The target is a HicB-like antitoxin domain-containing protein from Bacteroidales: MEKIIIVVGASSDSFGAYGENIDCMFGCGDTPEEAIENAIEGLRMAINSWTEEQIPDILKGEYEFDYKYDTQSILKHYLGIFTDPALKRITGINPKQLHHYASGLKKPRETQRKKIETALNRLGGQLASMKLV

The starting design was a 78-residue minibinder: EYEEIFEQYKEKFEEMRKFYEKNKESMSDAQRRQLRKATKQMVQYMLVFLKNYEPDEDAEEIYEFLEELLKFLEEIDQ

The two are predicted to dock like this:
């Protein structure tokens, strides 16, 4: 089963989604879900316009969607919520480096990307499990 | 059929243009590149429309839309 990878990016007040391994997908919206739905709609429109010979091989069999987030856009969007000391505490990464990743001046290696991902997922889990008094 | 598909493409383009206007300074390099590719595919599809749709009736709308798409590509590339 082939996987079509949809990458979601955050911007200042909306989300954009595109296909990583398919060139014709683009969608946007106020939520990640809306952007994804609109990107999938863009794919359907493109398929309807192609001849059978133009259809990429990945689309000719069974496929499913997999979802990822654009690291640069996520950092650009969400790091403005936290102070630099908080970013250091949350991620264990020098805030200057995180800002370089957000600006596009530097691209994080896989180990740094996984470190950021792990930190954000752990924070999300903590937030979701909180009961306040 | 063609009218419905043409309107869907116009709606998708408006979505893409609004996203670009709001986010052109904040979008990632990958988002910009993919927006360009999606717009190019719309141009290709509109050219197919012109071949198949018998343009004497509504060709002006299709040509106007094609011109808008080409202008948008120039904006993205600058």
């Amino acid at each position: 089963m082939e996987k079509i990878i949809i990458v979601v990016g955050a911007s200042s007040d909306s989300f954009g989604a595109y296909g990583e391994n398919i060139d014709c997908m683009f969608g946007c919206g106020d939520t990640p879900e809306e952007a994804i739905e609109n990107a999938i709609e863009g794919l359907r429109m493109a398929i309807n316009s192609w001849t059978e010979e133009q259809i990429p091989d990945i689309l000719k069999g069974e496929y499913e969607f997999d979802y990822k987030y654009d690291t640069q856009s996520i950092l650009k969007h969400y790091l403005g919520i936290f102070t630099d000391p908080a970013l250091k505490r949350i991620t264990g990464i020098n805030p200057k480096q995180l800002h370089h990743y957000a600006s596009g001046l530097k691209k994080p290696r896989e180990t740094q990307r996984k470190k950021i991902e792990t930190a954000l997922n752990r924070l999300g889990g903590q937030l979701a499990s909180m009961k306040l008094v | 059929e063609y009218e419905e598909i043409f309107e869907q493409y116009k709606e998708k383009f408006e979505e893409m243009r609004k996203f670009y206007e709001k986010n052109k300074e904040s979008m990632s390099d990958a988002q910009r590149r993919q927006l360009r590719k999606a717009t190019k595919q719309m141009v290709q599809y509109m050219l197919v429309f012109l071949k198949n749709y018998e343009p004497d009736e509504d060709a002006e709308e299709i040509y106007e839309f094609l011109e808008e798409l080409l202008k948008f590509l120039e904006e993205i590339d600058q």

The site on the target spanned strands carrying Phe15, Tyr18 and Phe26, a helix running from Asn38 to Ser49, and loops bearing the acidic Asp13, Asp23 and Asp70. Every structure and outcome here was computed, and none was tested in the lab.

A script chose the mutations, always in the binder, and each variant was compared with its parent, the best design up to that point. The starting design had no reliable placement on the target.

## Variant 1: position 19

With p.Phe19Met, the design came out behind in the prediction. The mutation swapped an aromatic ring in the binder's first helix for a flexible chain. Neither version settled on the target, so no contact could explain the difference.

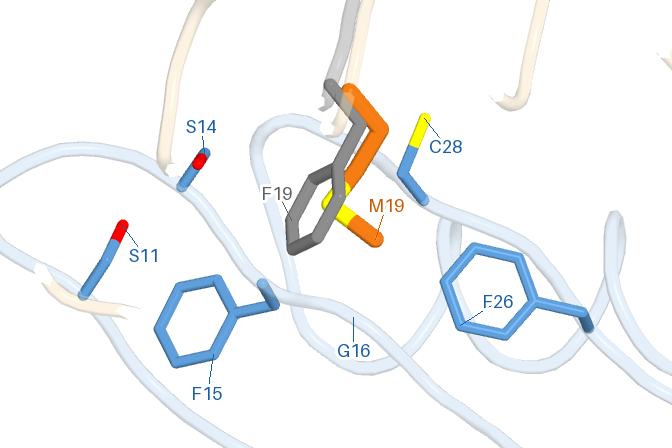
The p.Phe19Met mutation near target Phe15, Gly16, Phe26 and Cys28, with the old side chain gray, the new one orange and target residues blue. In every panel, a dashed line is a polar contact in that particular model; some don't hold up in repeat predictions, and the text doesn't count them.

## Variant 2: position 27

The loop mutation p.Met27Leu came out about level. One hydrophobic side chain replaced another, the binder's position remained uncertain, and the starting design stayed as parent.

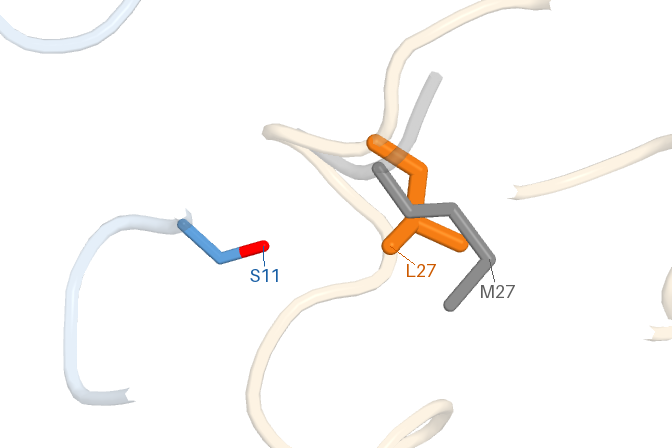
The p.Met27Leu mutation beside target Ser11.

## Variant 3: positions 22, 31 and 45

Together, p.Lys22Arg, p.Gln31Glu and p.Tyr45Phe came out ahead in the prediction and were carried forward. The binder now had a defined pose. Its Arg22, in the first helix, grazed target Ser12 and Asp13. In its second helix, Glu31 rested against target Tyr18 and Phe45 against target Ser49.

None of the three could be credited alone. Glu31 even brought a possible cost, placing its negative charge near target Asp70.

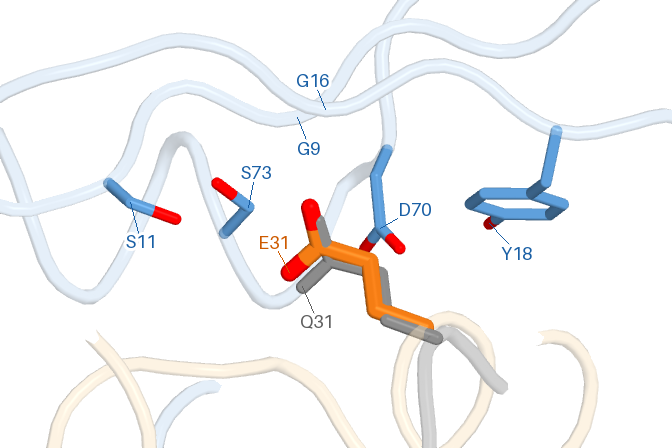
The p.Gln31Glu mutation with target Tyr18, Asp70 and Ser73.

## Variant 4: positions 12, 19 and 28

Combining p.Lys12Met, p.Phe19Leu and p.Ser28Arg left the design far behind in the prediction, and it no longer docked convincingly. In the parent, binder Lys12 had hydrogen-bonded to the backbone of target Phe26 and Asn38. Binder Phe19 had covered target Phe15, Gly16, Phe26 and Cys28, while the binder's loop residue Ser28 had hydrogen-bonded to target Asp70.

Methionine lacks lysine's hydrogen-bond donor, leucine offers less surface than phenylalanine, and arginine needs much more room than serine. Any of these could have contributed, and the parent was kept.

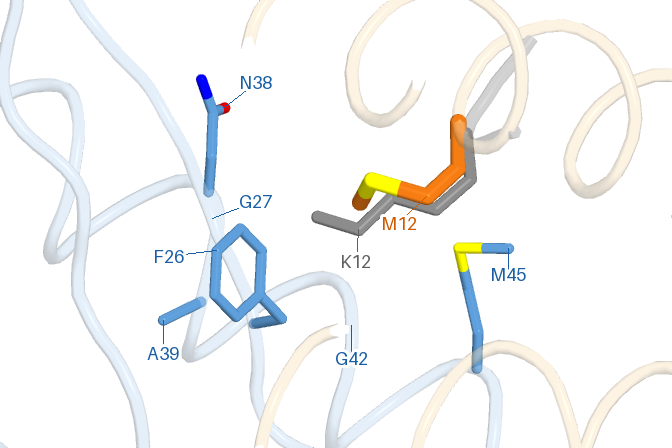
The p.Lys12Met mutation, laid onto the parent's pose, with target Phe26, Asn38 and Met45.

## Variant 5: positions 9 and 37

The pair p.Tyr9Lys and p.Lys37Met came out far behind, with no dependable pose. Binder Tyr9, in the first helix, had lain against target Met45 and hydrogen-bonded to its backbone. Binder Lys37, in the second, had formed a salt bridge with target Asp23. Removing an aromatic contact and a charge pair at once probably cost two anchors, though their shares could not be separated. Neither mutation was kept.

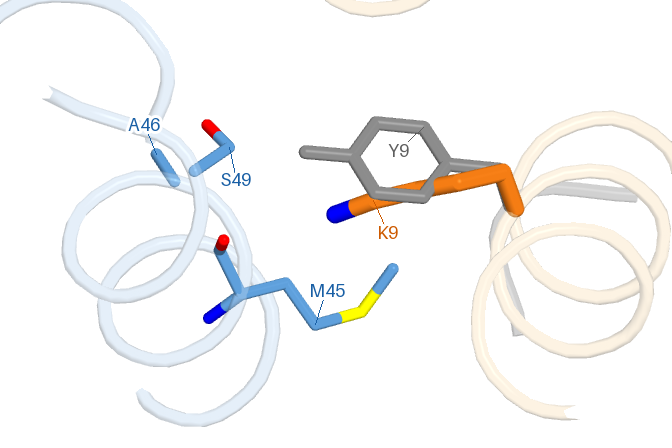
The p.Tyr9Lys mutation, laid onto the parent's pose, with target Met45, Ala46 and Ser49.

## Variant 6: position 31

On its own, p.Glu31His fell behind in the prediction and was dropped. Binder Glu31 had touched target Tyr18 while sitting near the like-charged Asp70, so removing its charge might have seemed helpful. Yet with histidine the binder's placement became uncertain. The rigid, polar ring may have fitted poorly there.

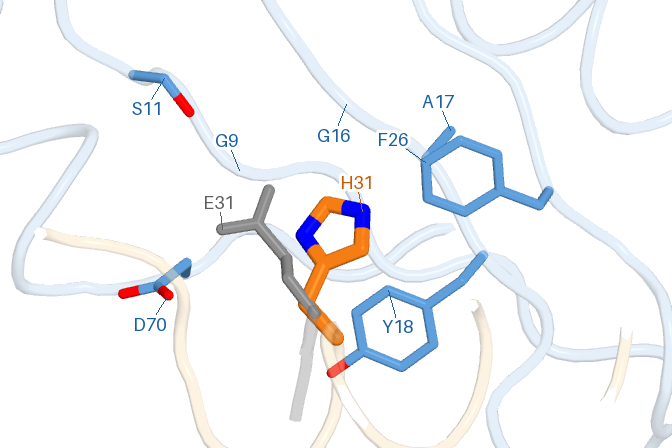
The p.Glu31His mutation with target Gly16, Tyr18, Phe26 and Asp70.

## Variant 7: position 34

The second-helix mutation p.Gln34Lys came out ahead and joined the parent. Binder Gln34 had only leaned on target Tyr18. Lysine kept that contact, reached target Glu20 and Phe26, hydrogen-bonded to the backbone of Gly19 and Glu20, and formed a salt bridge with Asp23. Binder Asp29 also gained contact with target Gln72.

Lysine's two parts probably both suited this spot: a hydrocarbon stem to lie along aromatic rings, and a positive tip for backbone oxygens and an acidic loop.

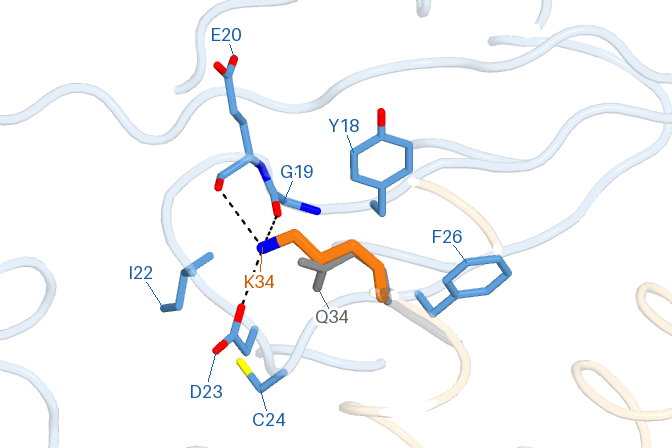
The p.Gln34Lys mutation with target Tyr18, Gly19, Glu20, Asp23 and Phe26.

## Variant 8: position 12

Introducing p.Lys12His put the design ahead in the prediction, and it was retained. Like the lysine, binder His12 touched target Met45 and hydrogen-bonded to the backbone of Phe26, but it gave up the bond to Asn38. Elsewhere, binder Ile5, Phe19 and Asn23 gained contacts, while binder Glu15 lost its hold on target Cys28 and Asn38.

A compact ring may have supplied the Phe26 bond with less flexibility, although this mix of gains and losses gave no clear explanation.

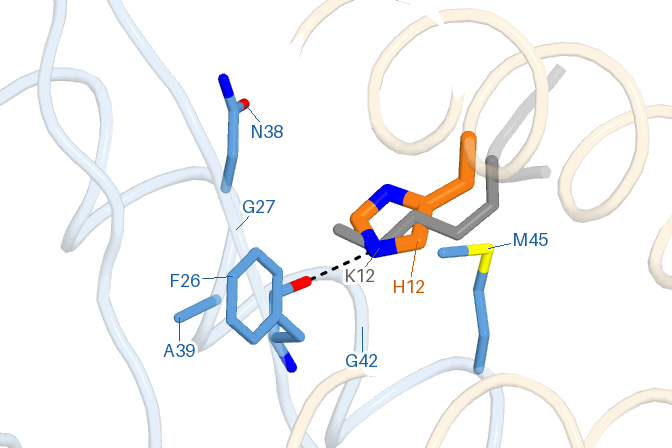
The p.Lys12His mutation with target Phe26, Asn38 and Met45.

## Variant 9: positions 15, 25 and 34

The trio p.Glu15Ala, p.Glu25Asp and p.Lys34Ile landed far behind and was discarded. Binder Glu15 and Glu25 had only brushed target Cys28 and Lys76, respectively; alanine kept the first contact and aspartate lost the second. Binder Ile34 still sat against target Tyr18, but could make neither lysine's backbone hydrogen bonds nor its salt bridge to Asp23. That loss was the likeliest cause, though it was not isolated.

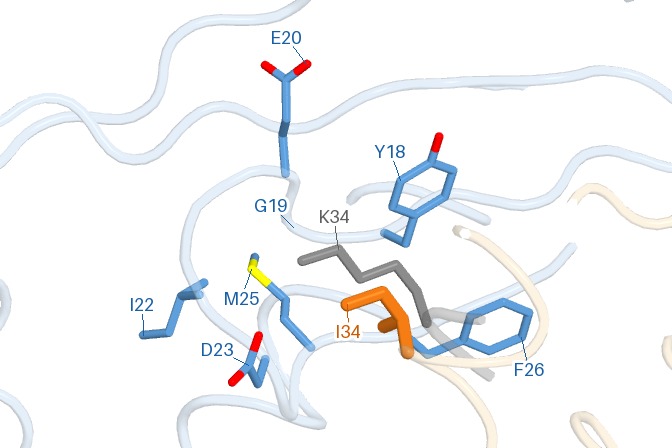
The p.Lys34Ile mutation with target Tyr18, Gly19, Glu20, Asp23 and Phe26.

## Variant 10: position 9

Alone, p.Tyr9His came out behind in the prediction, so tyrosine stayed. Both rings touched target Met45, and neither made a steady hydrogen bond in this comparison. Binder Ile5 lost contact with target Asn48 and binder Lys34 stopped packing against target Glu20, while binder Met16 gained target Phe26. The smaller, more polar ring may have covered Met45 less well.

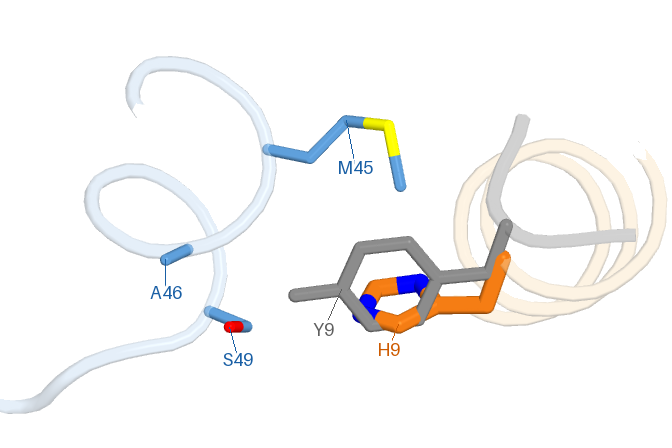
The p.Tyr9His mutation beside target Met45, Ala46 and Ser49.

## Variant 11: position 31

The p.Glu31Leu variant drew roughly even with its parent and was not adopted. Leucine removed the like-charge pairing with target Asp70 and contacted target Gly9, Gly16 and Phe26 as well as Tyr18. However, binder Lys34 lost its hydrogen bond to target Gly19 and its packing against Glu20. Extra hydrophobic contact may have been offset by unsettling that neighbor.

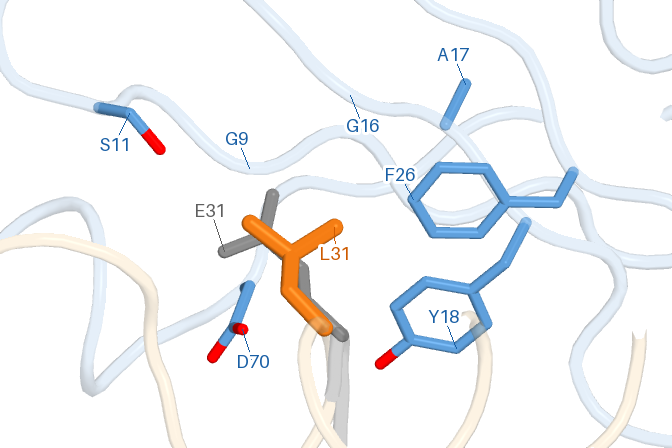
The p.Glu31Leu mutation with target Gly9, Gly16, Tyr18, Phe26 and Asp70.

## Variant 12: positions 5 and 15

Two first-helix mutations, p.Ile5Met and p.Glu15Met, came out ahead in the prediction and formed the new parent. Binder Met5 extended isoleucine's contact with target Asn48 to Ser49. Where glutamate had scarcely reached target Cys28, binder Met15 nestled against Gly27, Cys28 and Asn38.

Binder Arg22 also gained a salt bridge to target Asp13, and binder Phe45 reached target Ala46 and Trp50, though binder Gln41 lost a hydrogen bond to target Ser49. Flexible, nonpolar methionines plausibly molded to the surface, but the credit belonged to the pair.

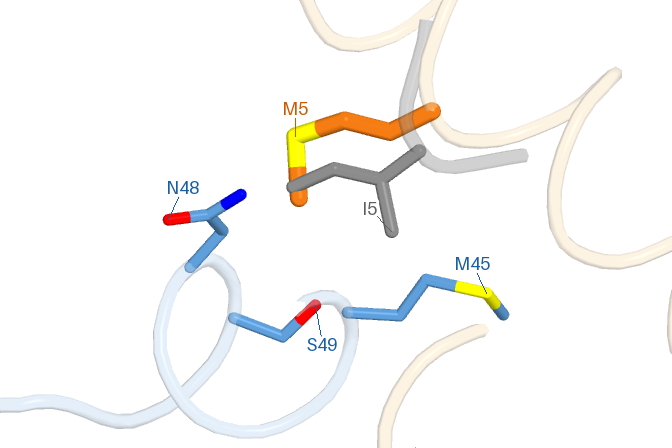
The p.Ile5Met mutation with target Met45, Asn48 and Ser49.

## Variant 13: position 9

On this parent, p.Tyr9His came out behind. Binder Tyr9 had been hydrogen-bonding to both target Ser49 and the backbone of Met45, whereas histidine kept only the packing against Met45. Binder Phe45 also slipped off target Ala46 and Trp50. Tyrosine was kept, its larger ring and longer reach apparently suiting this helix better.

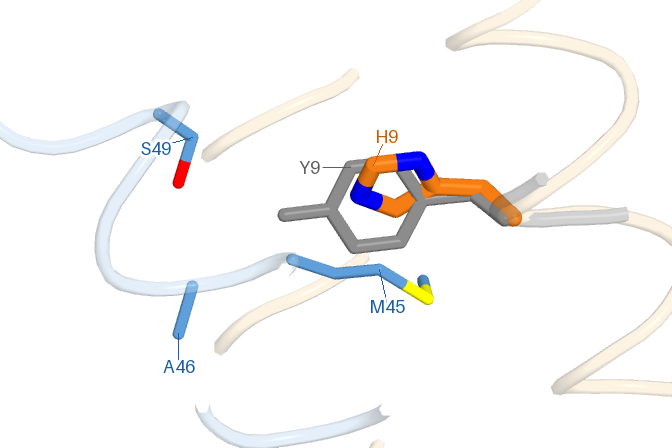
The p.Tyr9His mutation with target Met45, Ala46 and Ser49.

## Variant 14: positions 6 and 9

Pairing p.Phe6Leu with p.Tyr9His made little difference to the prediction, and the parent stood. Binder position 6 had no consistent target contact with either residue. Binder His9 kept the Met45 packing and Ser49 hydrogen bond on the target, but lost the backbone bond. Binder Gln41 gained target Trp50, while binder Arg22 lost its salt bridge. The contacts did not clearly show why histidine was tolerated here.

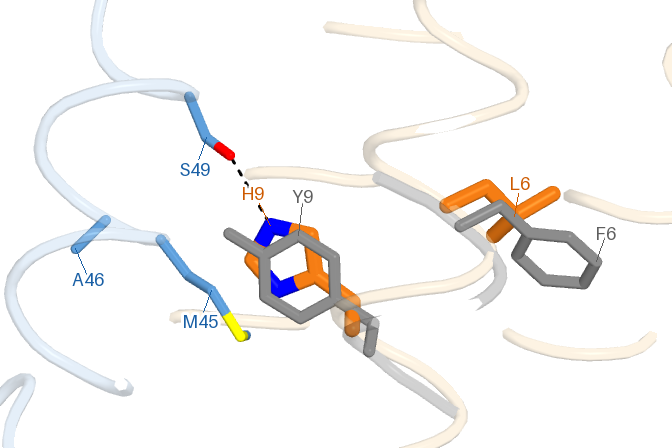
The p.Tyr9His and p.Phe6Leu mutations near target Met45, Ala46 and Ser49.

## Variant 15: position 62

With p.Ile62Phe, the design came out about level and was set aside. This position in the binder's third helix stayed clear of the target before and after. Contacts shifted elsewhere, with binder His12 and Gln41 gaining some and Phe45 losing some, to no net effect.

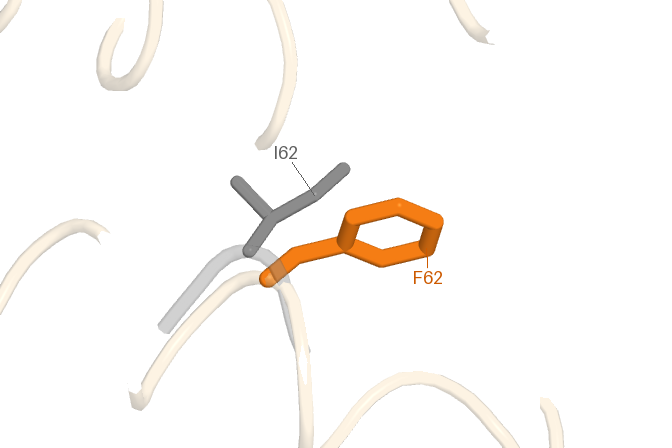
The p.Ile62Phe mutation, with no target residue close enough to draw.

## Variant 16: positions 5, 9 and 22

The combination of p.Met5Phe, p.Tyr9His and p.Arg22Lys roughly tied with the parent, which was retained. Binder Phe5 kept target Ser49 but lost Asn48, His9 lost both of tyrosine's hydrogen bonds, and Lys22 made no lasting contact with target Asp13. The only gain was binder Met16 against target Phe26, so the contacts did not account for the tie.

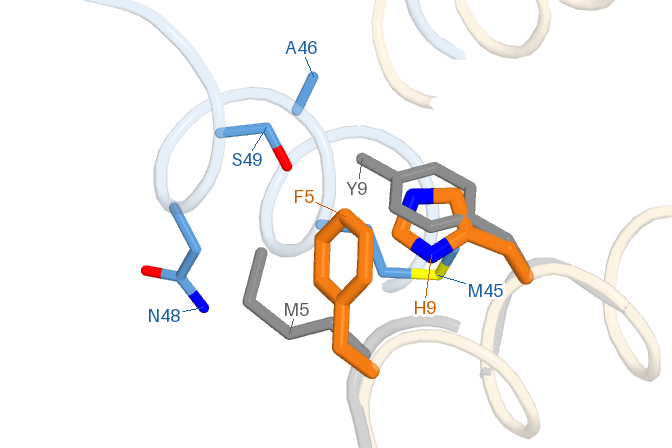
The p.Tyr9His and p.Met5Phe mutations with target Met45, Asn48 and Ser49.

## Variant 17: positions 9 and 25

Together, p.Tyr9His and p.Glu25Asp came out behind in the prediction and were dropped. Binder position 25 skimmed target Lys76 with either acid. Binder His9 held the hydrogen bond to target Ser49 but not the one to Met45's backbone, and binder Phe45 lost target Ala46 and Trp50. Histidine was the likelier cause, given its showing alone.

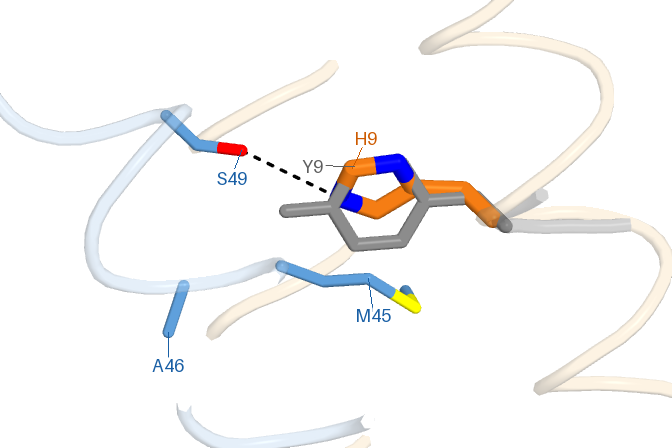
The p.Tyr9His mutation near target Met45, Ala46 and Ser49.

## Variant 18: positions 1 and 25

The pair p.Glu1Gln and p.Glu25Asp left the prediction essentially unchanged and was not kept. The binder's first residue stayed off the target, and position 25 still just brushed target Lys76. This suggested that Asp25 had contributed little to the setbacks in variants 9 and 17.

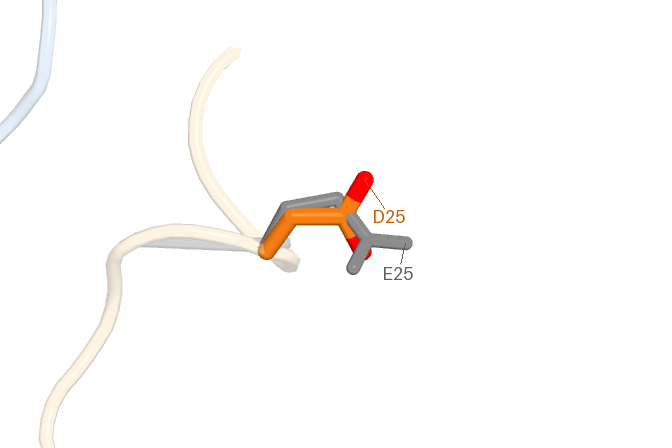
The p.Glu25Asp mutation, with no target residue near enough to draw.

## What the predictions favored

The best design was variant 12: EYEEMFEQYKEHFEMMRKFYERNKESMSDAERRKLRKATKQMVQFMLVFLKNYEPDEDAEEIYEFLEELLKFLEEIDQ

It carried p.Ile5Met, p.Lys12His, p.Glu15Met, p.Lys22Arg, p.Gln31Glu, p.Gln34Lys and p.Tyr45Phe, and came out far ahead of the start, with a confidently predicted interface.

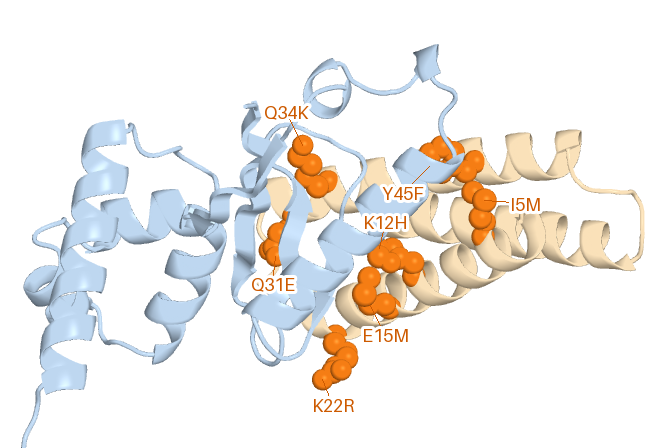
The final complex, with the target pale blue, the binder pale orange and side chains that differ from the start as orange spheres.

Along the binder's first helix, the predictions favored tyrosine at 9 against target Met45 and a compact hydrogen-bonding ring at 12 for the backbone of target Phe26. Both choices were backed by single mutations. Methionines at 5 and 15 helped as a pair, and the aromatic Phe19 covered the target's strand surface around Phe15 and Phe26.

In the second helix, the clearest preference was for a long, positive side chain at 34, joining binder Lys37 at target Asp23. Binder Ser28 at target Asp70 and Phe45 near target Trp50 added contacts, though neither was tested alone. Position 31 accepted glutamate or leucine, and Arg22's salt bridge appeared dispensable.

The predictions argued against histidine at 31, and against histidine at 9, which at best broke even in combinations. Variants that stripped the positive charge from 34 or 37, alongside other mutations, fell far behind. Changes away from the interface brought no predicted gain.